The target was a DUF6093 family protein from Pseudonocardiaceae.

Target sequence: MTAQDAVMAGRRAAEALMQDTCVIRPIVGEATDPTTGVVTPVYGAPVYEGKCKLQQPKGGYPSNPDAGEHQWTLVPLFLHLPVDGSGSVEVDHHVEMTGSFDPRNVGRVLRIRSSDRKTFATATRFVVEEVAG

Starting nanobody, numbered sequentially along the chain: EVQLVESGGGLVQPGGSLRLSCTASGMISSNYAMGWYRQAPGNQRELAATITSRGITYYADSVKGRFTISRDKNTVYLQMNSLKPEDTAVYYCHLLSDGDYGDFLHYWGQGTQVTVSS

The predicted pose of the binder on its target:
């Protein structure tokens, strides 16, 4: 069995591990609430709706080299999507968590910072961050 | 290193039953999926059934209602009833787990032959 065959066969199992749901939308503009002054994104049509898995890795990652003199470590958040159907998801799209086993995750909004797509990946993986207010 | 030990294959007549088991040993994350893939000669390996560490099950359409997957600690069982000649294949235990760095780790058993023949 080739490595490619093993990875492709594992995609169904990876989907079974995706117990969250999300909607992913591009930003097409911004709107300012005239009462509060709050700026909110204006979204286009969703490019993805469905299963996902939001994960903070157990192992820490090294921080930015310029921040290496500081003592804190940046720990990334990963969003895993099924390979099928996630091809239109891009950097800077916003992810809204719509369902989770942990209800505290519902309503979180994240931004796609980078993709870590690999040929023959088990799932599509993105680095995400919370949207700052 | 995770190791998978499979058992339970064999030769059975159509309409018969077999039960496969697979035990995982070694360091296993709390979030994983275990199950069986099967491969007939000349075909691609396909998922038959899987169960997650939280008990979520998934079955291929071709086996729904005939196969039942269950889990007891680090051992999973596949009860295969109403077997058909089309179920003849090598059945491979598969474990998929979260890695420490946001990756997925794959483990495969050596396979066990199931033959359904009159």

All structures and binding outcomes here came from computed predictions, and none was measured.

The first design combined Met34Arg and Thr57Glu, and is best thought of as a large downgrade to predicted binding. Neither Met34 in CDR1 nor Thr57 in CDR2 had touched the target consistently, yet the variant could not be placed with confidence. Lost contacts did not explain this. Position 34 usually points into a nanobody's core, where a charge may have disturbed the fold. The starting sequence remained the template, the best design so far.

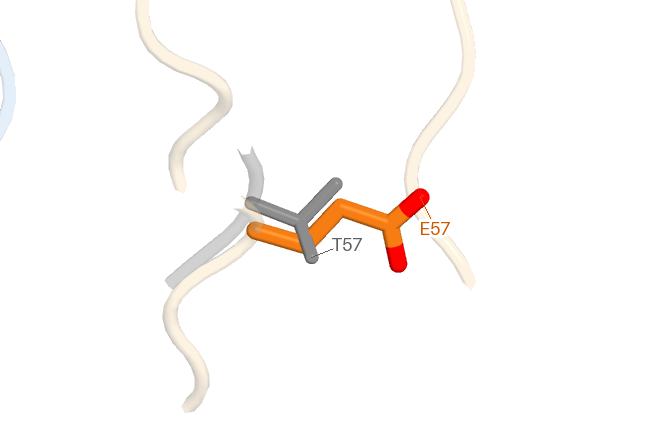
Thr57Glu on the template's pose, with no target residue near enough to draw; close-ups show old side chains in gray, new ones in orange and target residues in blue. In every panel, a dashed line is a polar contact in that particular model; some don't hold up in repeat predictions, and the text doesn't count them.

The effect of Tyr32Leu with His106Ser on predicted binding was strongly detrimental. Tyr32 in CDR1 had only grazed the target's Leu17, but His106 in CDR3 had packed against its Thr122 and hydrogen-bonded to it. No reliable pose emerged. Serine may have been too short to replace the histidine ring, although the pairing left the cause uncertain.

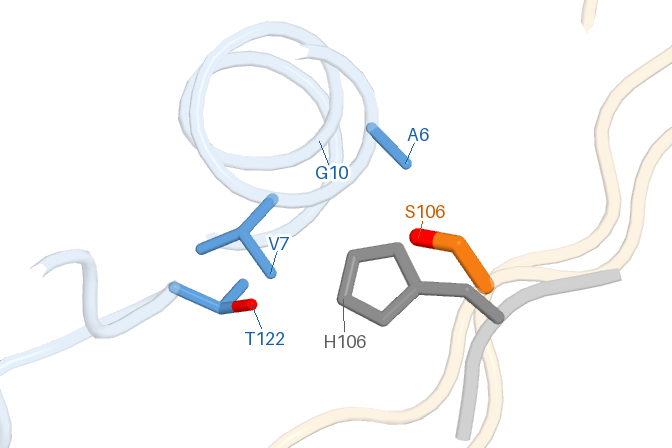
His106Ser on the template's pose, with target residues Ala6, Val7, Gly10 and Thr122.

Phe104His was evaluated next, and the predicted call was unfavorable. Phe104 in CDR3 had nestled among the target's Ala14, Leu17, His80, Thr122 and Ala123, whereas the histidine variant had no dependable binding mode. A smaller, more polar ring probably filled this largely nonpolar pocket less well.

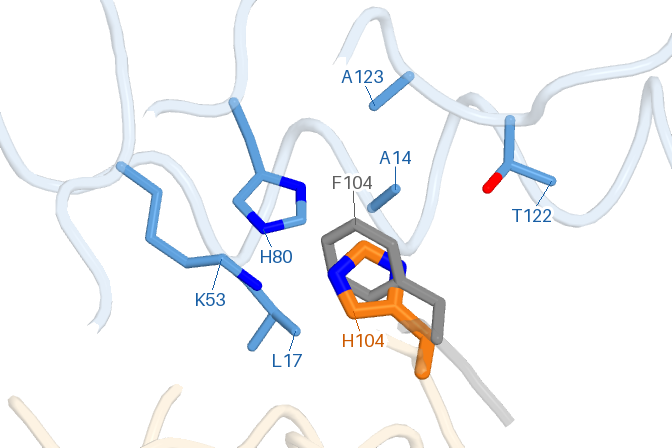
Phe104His with target residues Ala14, Leu17, Lys53, His80, Thr122 and Ala123.

Asn31Trp with Leu96Glu amounted to a steep downgrade in modelled binding. Asn31 in CDR1 had lain at the fringe, near the target's Leu17, Gln19 and Lys53. Leu96 in CDR3 had rested against the target's Thr122 and the helical face formed by Ala13, Ala14 and Leu17. The variant's position was unresolved. Burying a carboxylate on that greasy face was the likelier problem, but the bulky tryptophan could also have contributed.

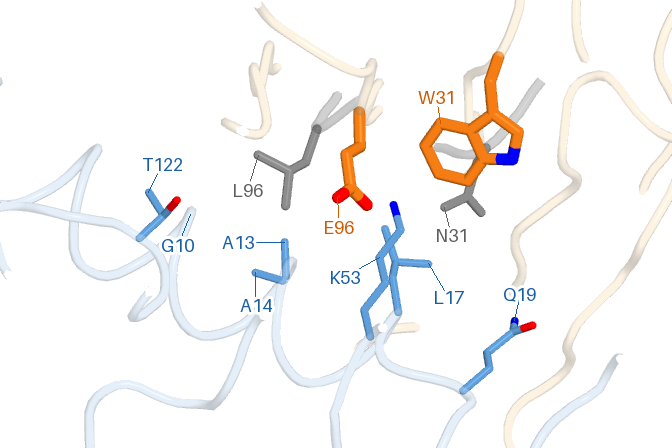
Leu96Glu and Asn31Trp with target residues including Ala13, Ala14, Leu17, Gln19, Lys53 and Thr122.

The effect of Asn31Gly with Asp100Ser on computed binding was detrimental. Asp100 in CDR3 had formed backbone-to-backbone hydrogen bonds with the target's Lys58 and Gly59. Serine could in principle have kept these, so the contacts did not readily explain why the pose became uncertain. Removing a negative charge near Lys58, or loosening CDR1 with glycine, might have been responsible.

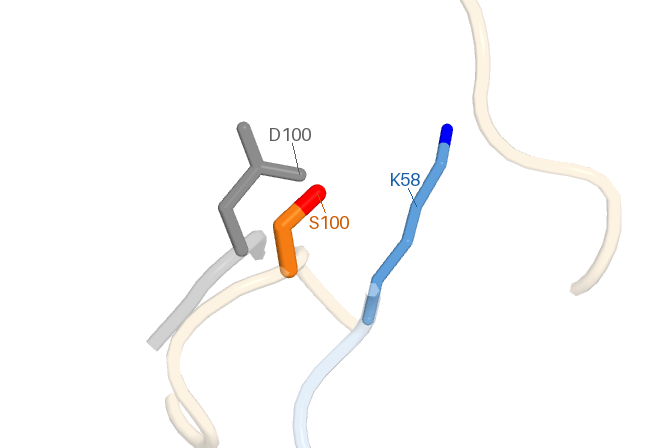
Asp100Ser with target residue Lys58.

Asp98Ser was assessed alone, and the prediction was unfavorable. Asp98 in CDR3 had formed a salt bridge with Lys53 on a target strand, and the serine variant did not dock convincingly. The small hydroxyl side chain apparently gave up that interaction without offering anything in exchange.

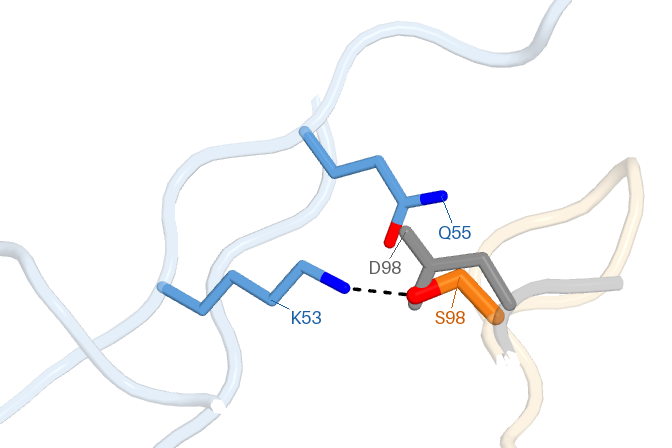
Asp98Ser with target residues Lys53 and Gln55.

Tyr32Arg with Asp98Thr was a major downgrade to expected binding. Like serine, threonine could not form the salt bridge to the target's Lys53, while arginine put a charge where the binder's Tyr32 had brushed the target's Leu17. Again there was no trustworthy pose. The result fitted a poor tolerance for small neutral side chains at position 98, though the arginine may have added to the loss.

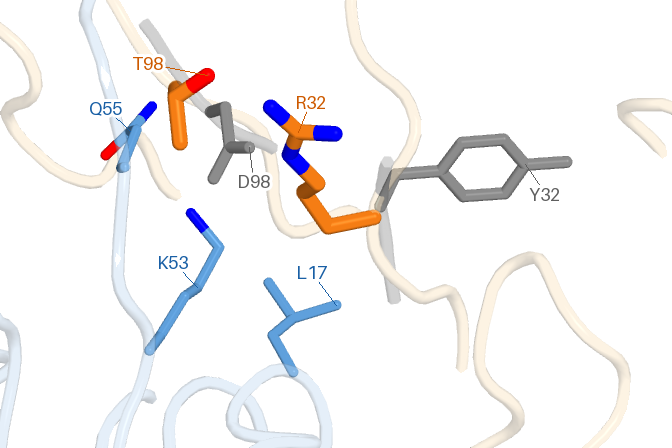
Asp98Thr and Tyr32Arg on the template's pose, with target residues Leu17, Lys53 and Gln55.

The effect of Arg54Lys on predicted binding was neutral. Arg54 in CDR2 had made only glancing contact with the target's Gln19. Lysine hydrogen-bonded to Gln19 and packed on the target's Phe101, but these contacts brought no clear gain, perhaps because they involved a flexible side chain at the edge of the site. The template was still the starting sequence.

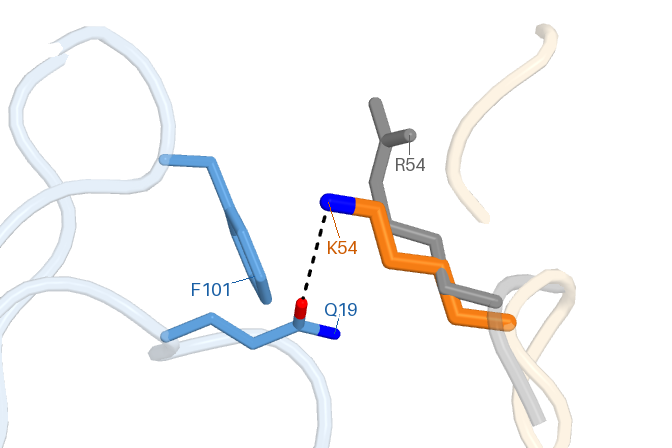
Arg54Lys with target residues Gln19 and Phe101.

Phe104Trp was evaluated on its own, and the predicted call was strongly favorable. Tryptophan kept the phenylalanine's packing on the target's Ala14, Leu17, His80, Thr122 and Ala123, reached Lys53 as well, and hydrogen-bonded to His80. Nearby, the binder's Asp98 gained packing on the target's Lys53 and Asp100 on Lys58, while Tyr101 lost a backbone hydrogen bond to the target's Arg125.

The indole probably suited the pocket because it combined a broad nonpolar surface with a hydrogen-bond donor. Histidine could also have donated a hydrogen bond, so its poorer result suggested that size and hydrophobicity came first. This design became the template.

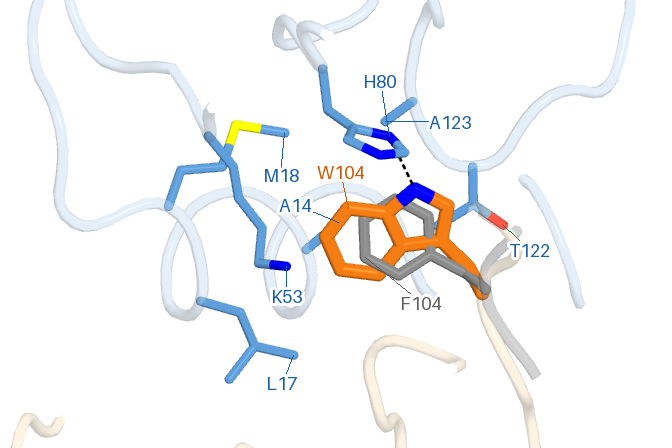
Phe104Trp with target residues Ala14, Leu17, Met18, Lys53, His80, Thr122 and Ala123.

His94Val with Ser97Thr came out as a large downgrade to modelled binding. At the base of CDR3, His94 had lightly touched the target's Gly10 and Ala13, and valine made no lasting contact. Threonine at 97 skimmed the target's Leu17 just as serine had.

Other changes appeared in the framework. The binder's Tyr37 lost its hydrogen bond to the backbone of the target's Ala9, Trp108 came off Ala9, and Leu47 shifted from the target's Arg12 to Ala9. One or both of the new branched side chains may have altered how the nanobody sat against this stretch. Neither swap was kept.

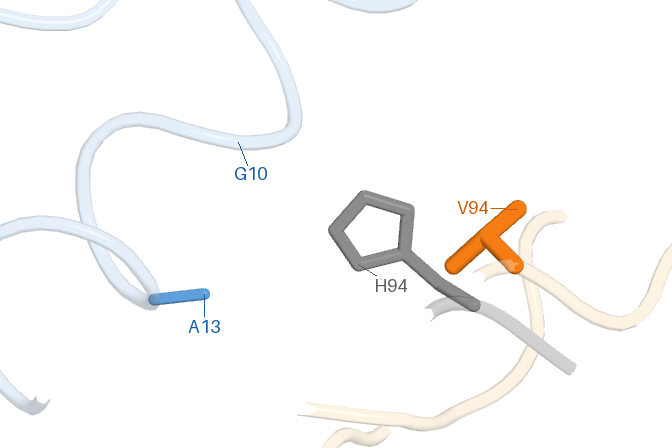
His94Val with target residues Gly10 and Ala13.

The effect of Leu96Tyr on computed binding was severely detrimental. Leucine had fitted against the target's Ala13, Ala14, Leu17 and Thr122, but with tyrosine no convincing complex formed. This swap isolated position 96 as sensitive. Together with the earlier glutamate design, it suggested a snug nonpolar space with little room for a large ring or a polar tip.

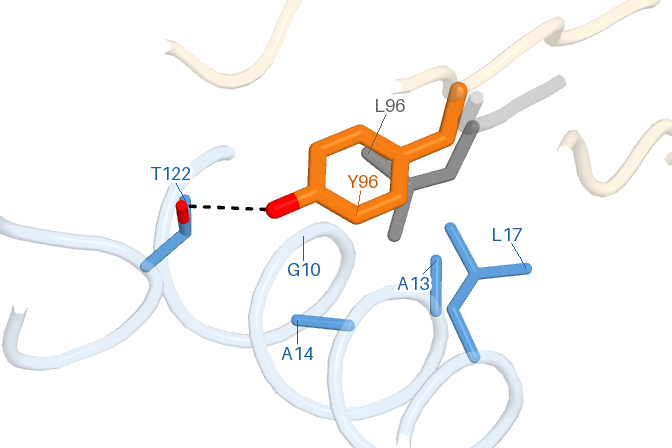
Leu96Tyr with target residues Gly10, Ala13, Ala14, Leu17 and Thr122.

Asp103Asn with His106Thr drew a strongly unfavorable prediction. Position 103 in CDR3 stayed in marginal contact with the target's Arg125, although asparagine lacked the complementary charge. In the template, His106 had packed on the target's Val7 and Thr122 and hydrogen-bonded to Thr122, and threonine kept none of this. The binder's Trp104 also lost its packing on Thr122, and Asp98 its packing on the target's Lys53. Both designs that shortened position 106 had fared badly, which implicated the histidine, though neither changed it alone.

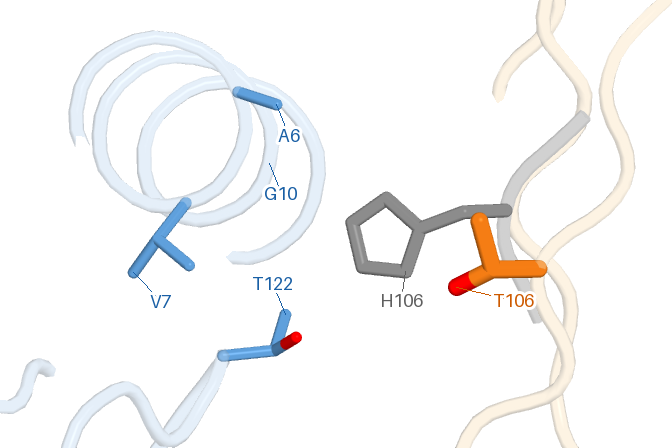
His106Thr with target residues Ala6, Val7, Gly10 and Thr122.

Tyr58Ser with Gly99Asn counted as an upgrade to predicted binding. In the template, Tyr58 in CDR2 had packed on the target's Ala16 and hydrogen-bonded to its Lys51. Serine bonded to the target's Arg12 instead, while Asn99 in CDR3 preserved the glycine's backbone hydrogen bond to the target's Gln55. The binder's Arg54 gained a hydrogen bond to the backbone of Ala16, and Thr52 lost its packing there.

The smaller residue at 58 may have let CDR2 settle differently, or asparagine may have stiffened CDR3. Their contributions could not be separated, and both joined Trp104 in the template.

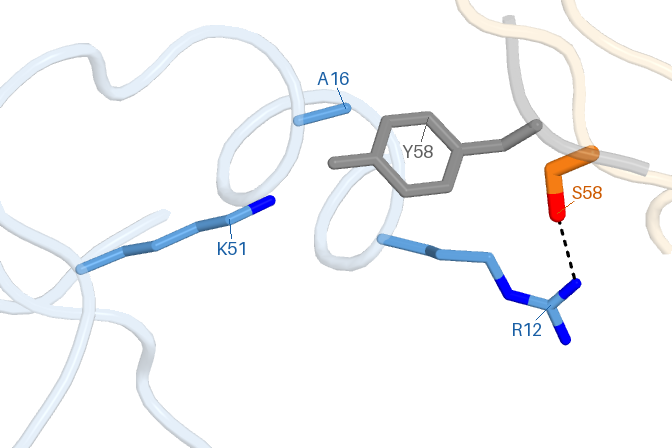
Tyr58Ser with target residues Arg12, Ala16 and Lys51.

The effect of Ser58Ile with Asp98Leu on expected binding was favorable. Isoleucine replaced the hydrogen bond to the target's Arg12 with packing, for which arginine's long aliphatic stem is well suited. Leucine abandoned the salt bridge to the target's Lys53 and lay against its Gln55 and His80. The binder's Thr52 regained the target's Ala16 and Arg54 hydrogen-bonded to its Gln19, while Asn31 lost packing on the target's Leu17 and Trp104 on Lys53.

The salt bridge was therefore dispensable in this setting. Leucine plausibly paid for its removal with nonpolar contact that serine and threonine had been too small to supply, although the gain belonged to the pair of swaps. Both entered the template.

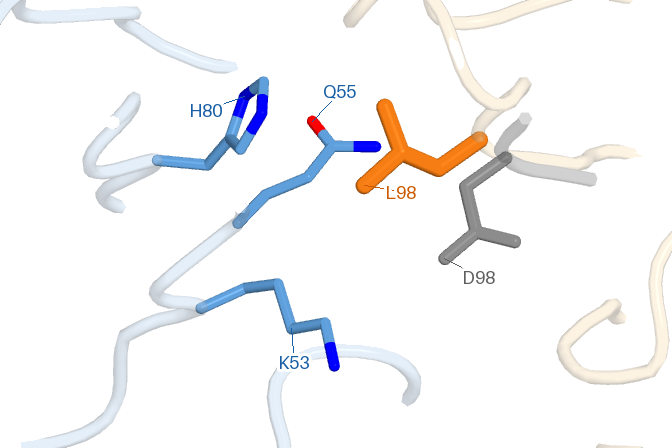
Asp98Leu with target residues Lys53, Gln55 and His80.

Arg54Gln was evaluated against this template, and the predicted call was neutral. Arginine had hydrogen-bonded to the target's Gln19 and packed on Gln19 and Phe101, whereas glutamine kept only the hydrogen bond. Read alongside the lysine result, this suggested that neither the positive charge nor the Phe101 contact mattered much. Arg54 was retained.

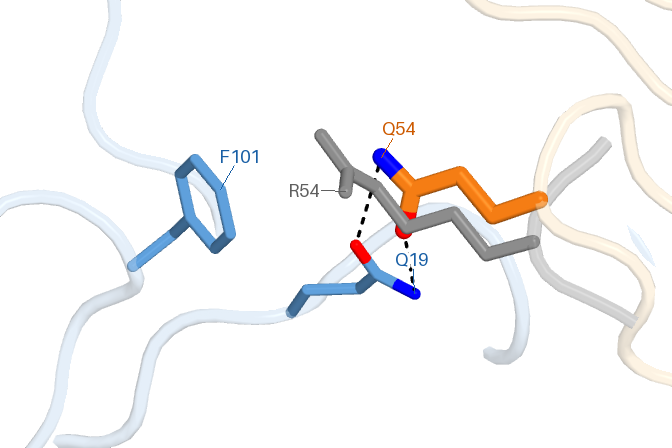
Arg54Gln with target residues Gln19 and Phe101.

Tyr32Ser with Tyr101Ala was a neutral change for modelled binding. Serine grazed the target's Leu17 as Tyr32 had. Tyr101 in CDR3 had packed on the target's Lys58, while alanine made only faint contact with the target's Pro57, Phe78 and Arg125. Neither ring seemed essential, which also pointed to the partner swaps as suspects in the earlier designs that changed Tyr32. The template stayed as it was.

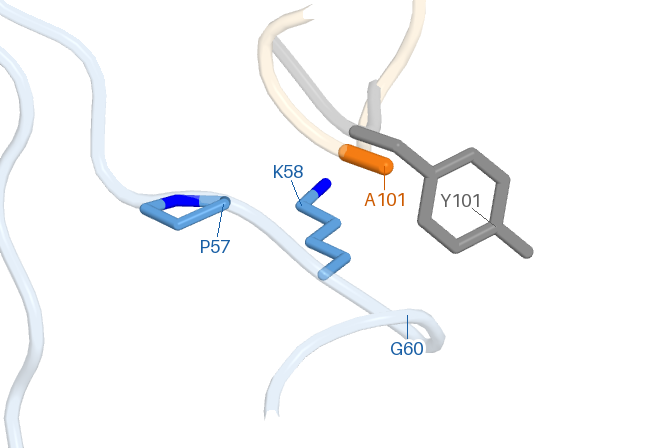
Tyr101Ala with target residues Pro57, Lys58 and Gly60.

The effect of Ala33Phe with Leu98Arg on predicted binding was strongly detrimental. Ala33 in CDR1 had sat against the target's Leu17, and Leu98 against its Gln55 and His80. The variant could not be positioned reliably. Phenylalanine may have collided with the helix, and arginine may have been repelled by the target's nearby Lys53, so either could have caused the loss. Both were discarded.

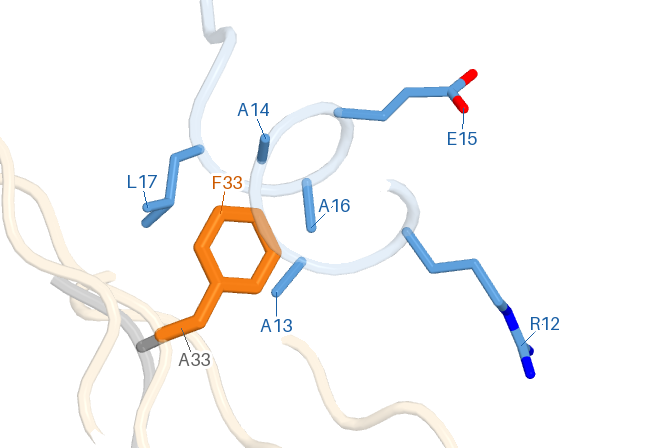
Ala33Phe on the template's pose, with target residues Arg12 through Leu17.

The best design overall carried Tyr58Ile, Asp98Leu, Gly99Asn and Phe104Trp. It was predicted to bind far better than the starting nanobody, and its interface was modelled with confidence.

Final sequence: EVQLVESGGGLVQPGGSLRLSCTASGMISSNYAMGWYRQAPGNQRELAATITSRGITIYADSVKGRFTISRDKNTVYLQMNSLKPEDTAVYYCHLLSLNDYGDWLHYWGQGTQVTVSS

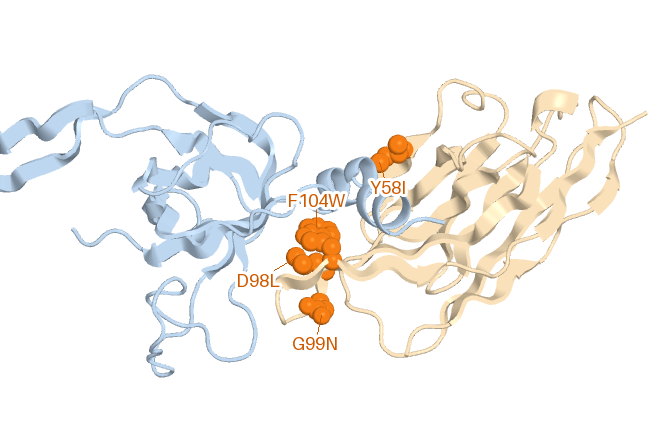
The final complex, with the target in pale blue, the binder in pale orange and the side chains that differ from the start as orange spheres.

The predictions favored a binder that covered the nonpolar patch around the target's Ala13, Ala14 and Leu17 and filled the adjoining pocket by His80, Thr122 and Ala123. The clearest preferences were for tryptophan at binder position 104, bonded to His80, and a compact aliphatic residue such as leucine at 96. With less certainty, because the evidence came from paired swaps, they favored a small residue at 33, histidine at 106 against the target's Thr122, isoleucine at 58 on its Arg12 and leucine at 98 on its Gln55 and His80.

Around this core, the binder's Asn99, Asp100 and Gly102 made backbone hydrogen bonds to the target's Gln55, Lys58 and Arg125, respectively, and Asp103 formed a salt bridge with Arg125. Framework residues Tyr37, Arg45 and Trp108 covered the target's N-terminal stretch. Binder position 54 accepted each long polar side chain tried, and 32 and 101 tolerated small ones together.

The predictions argued against a smaller polar ring at 104, tyrosine at 96 and serine at 98. They also cautioned against charge at 34 or 96, bulk at 33, threonine or arginine at 98, shortening 106 and altering 94 and 97 together. Overall, they favored close-fitting nonpolar side chains at the center, supported by CDR3 backbone hydrogen bonds at the rim.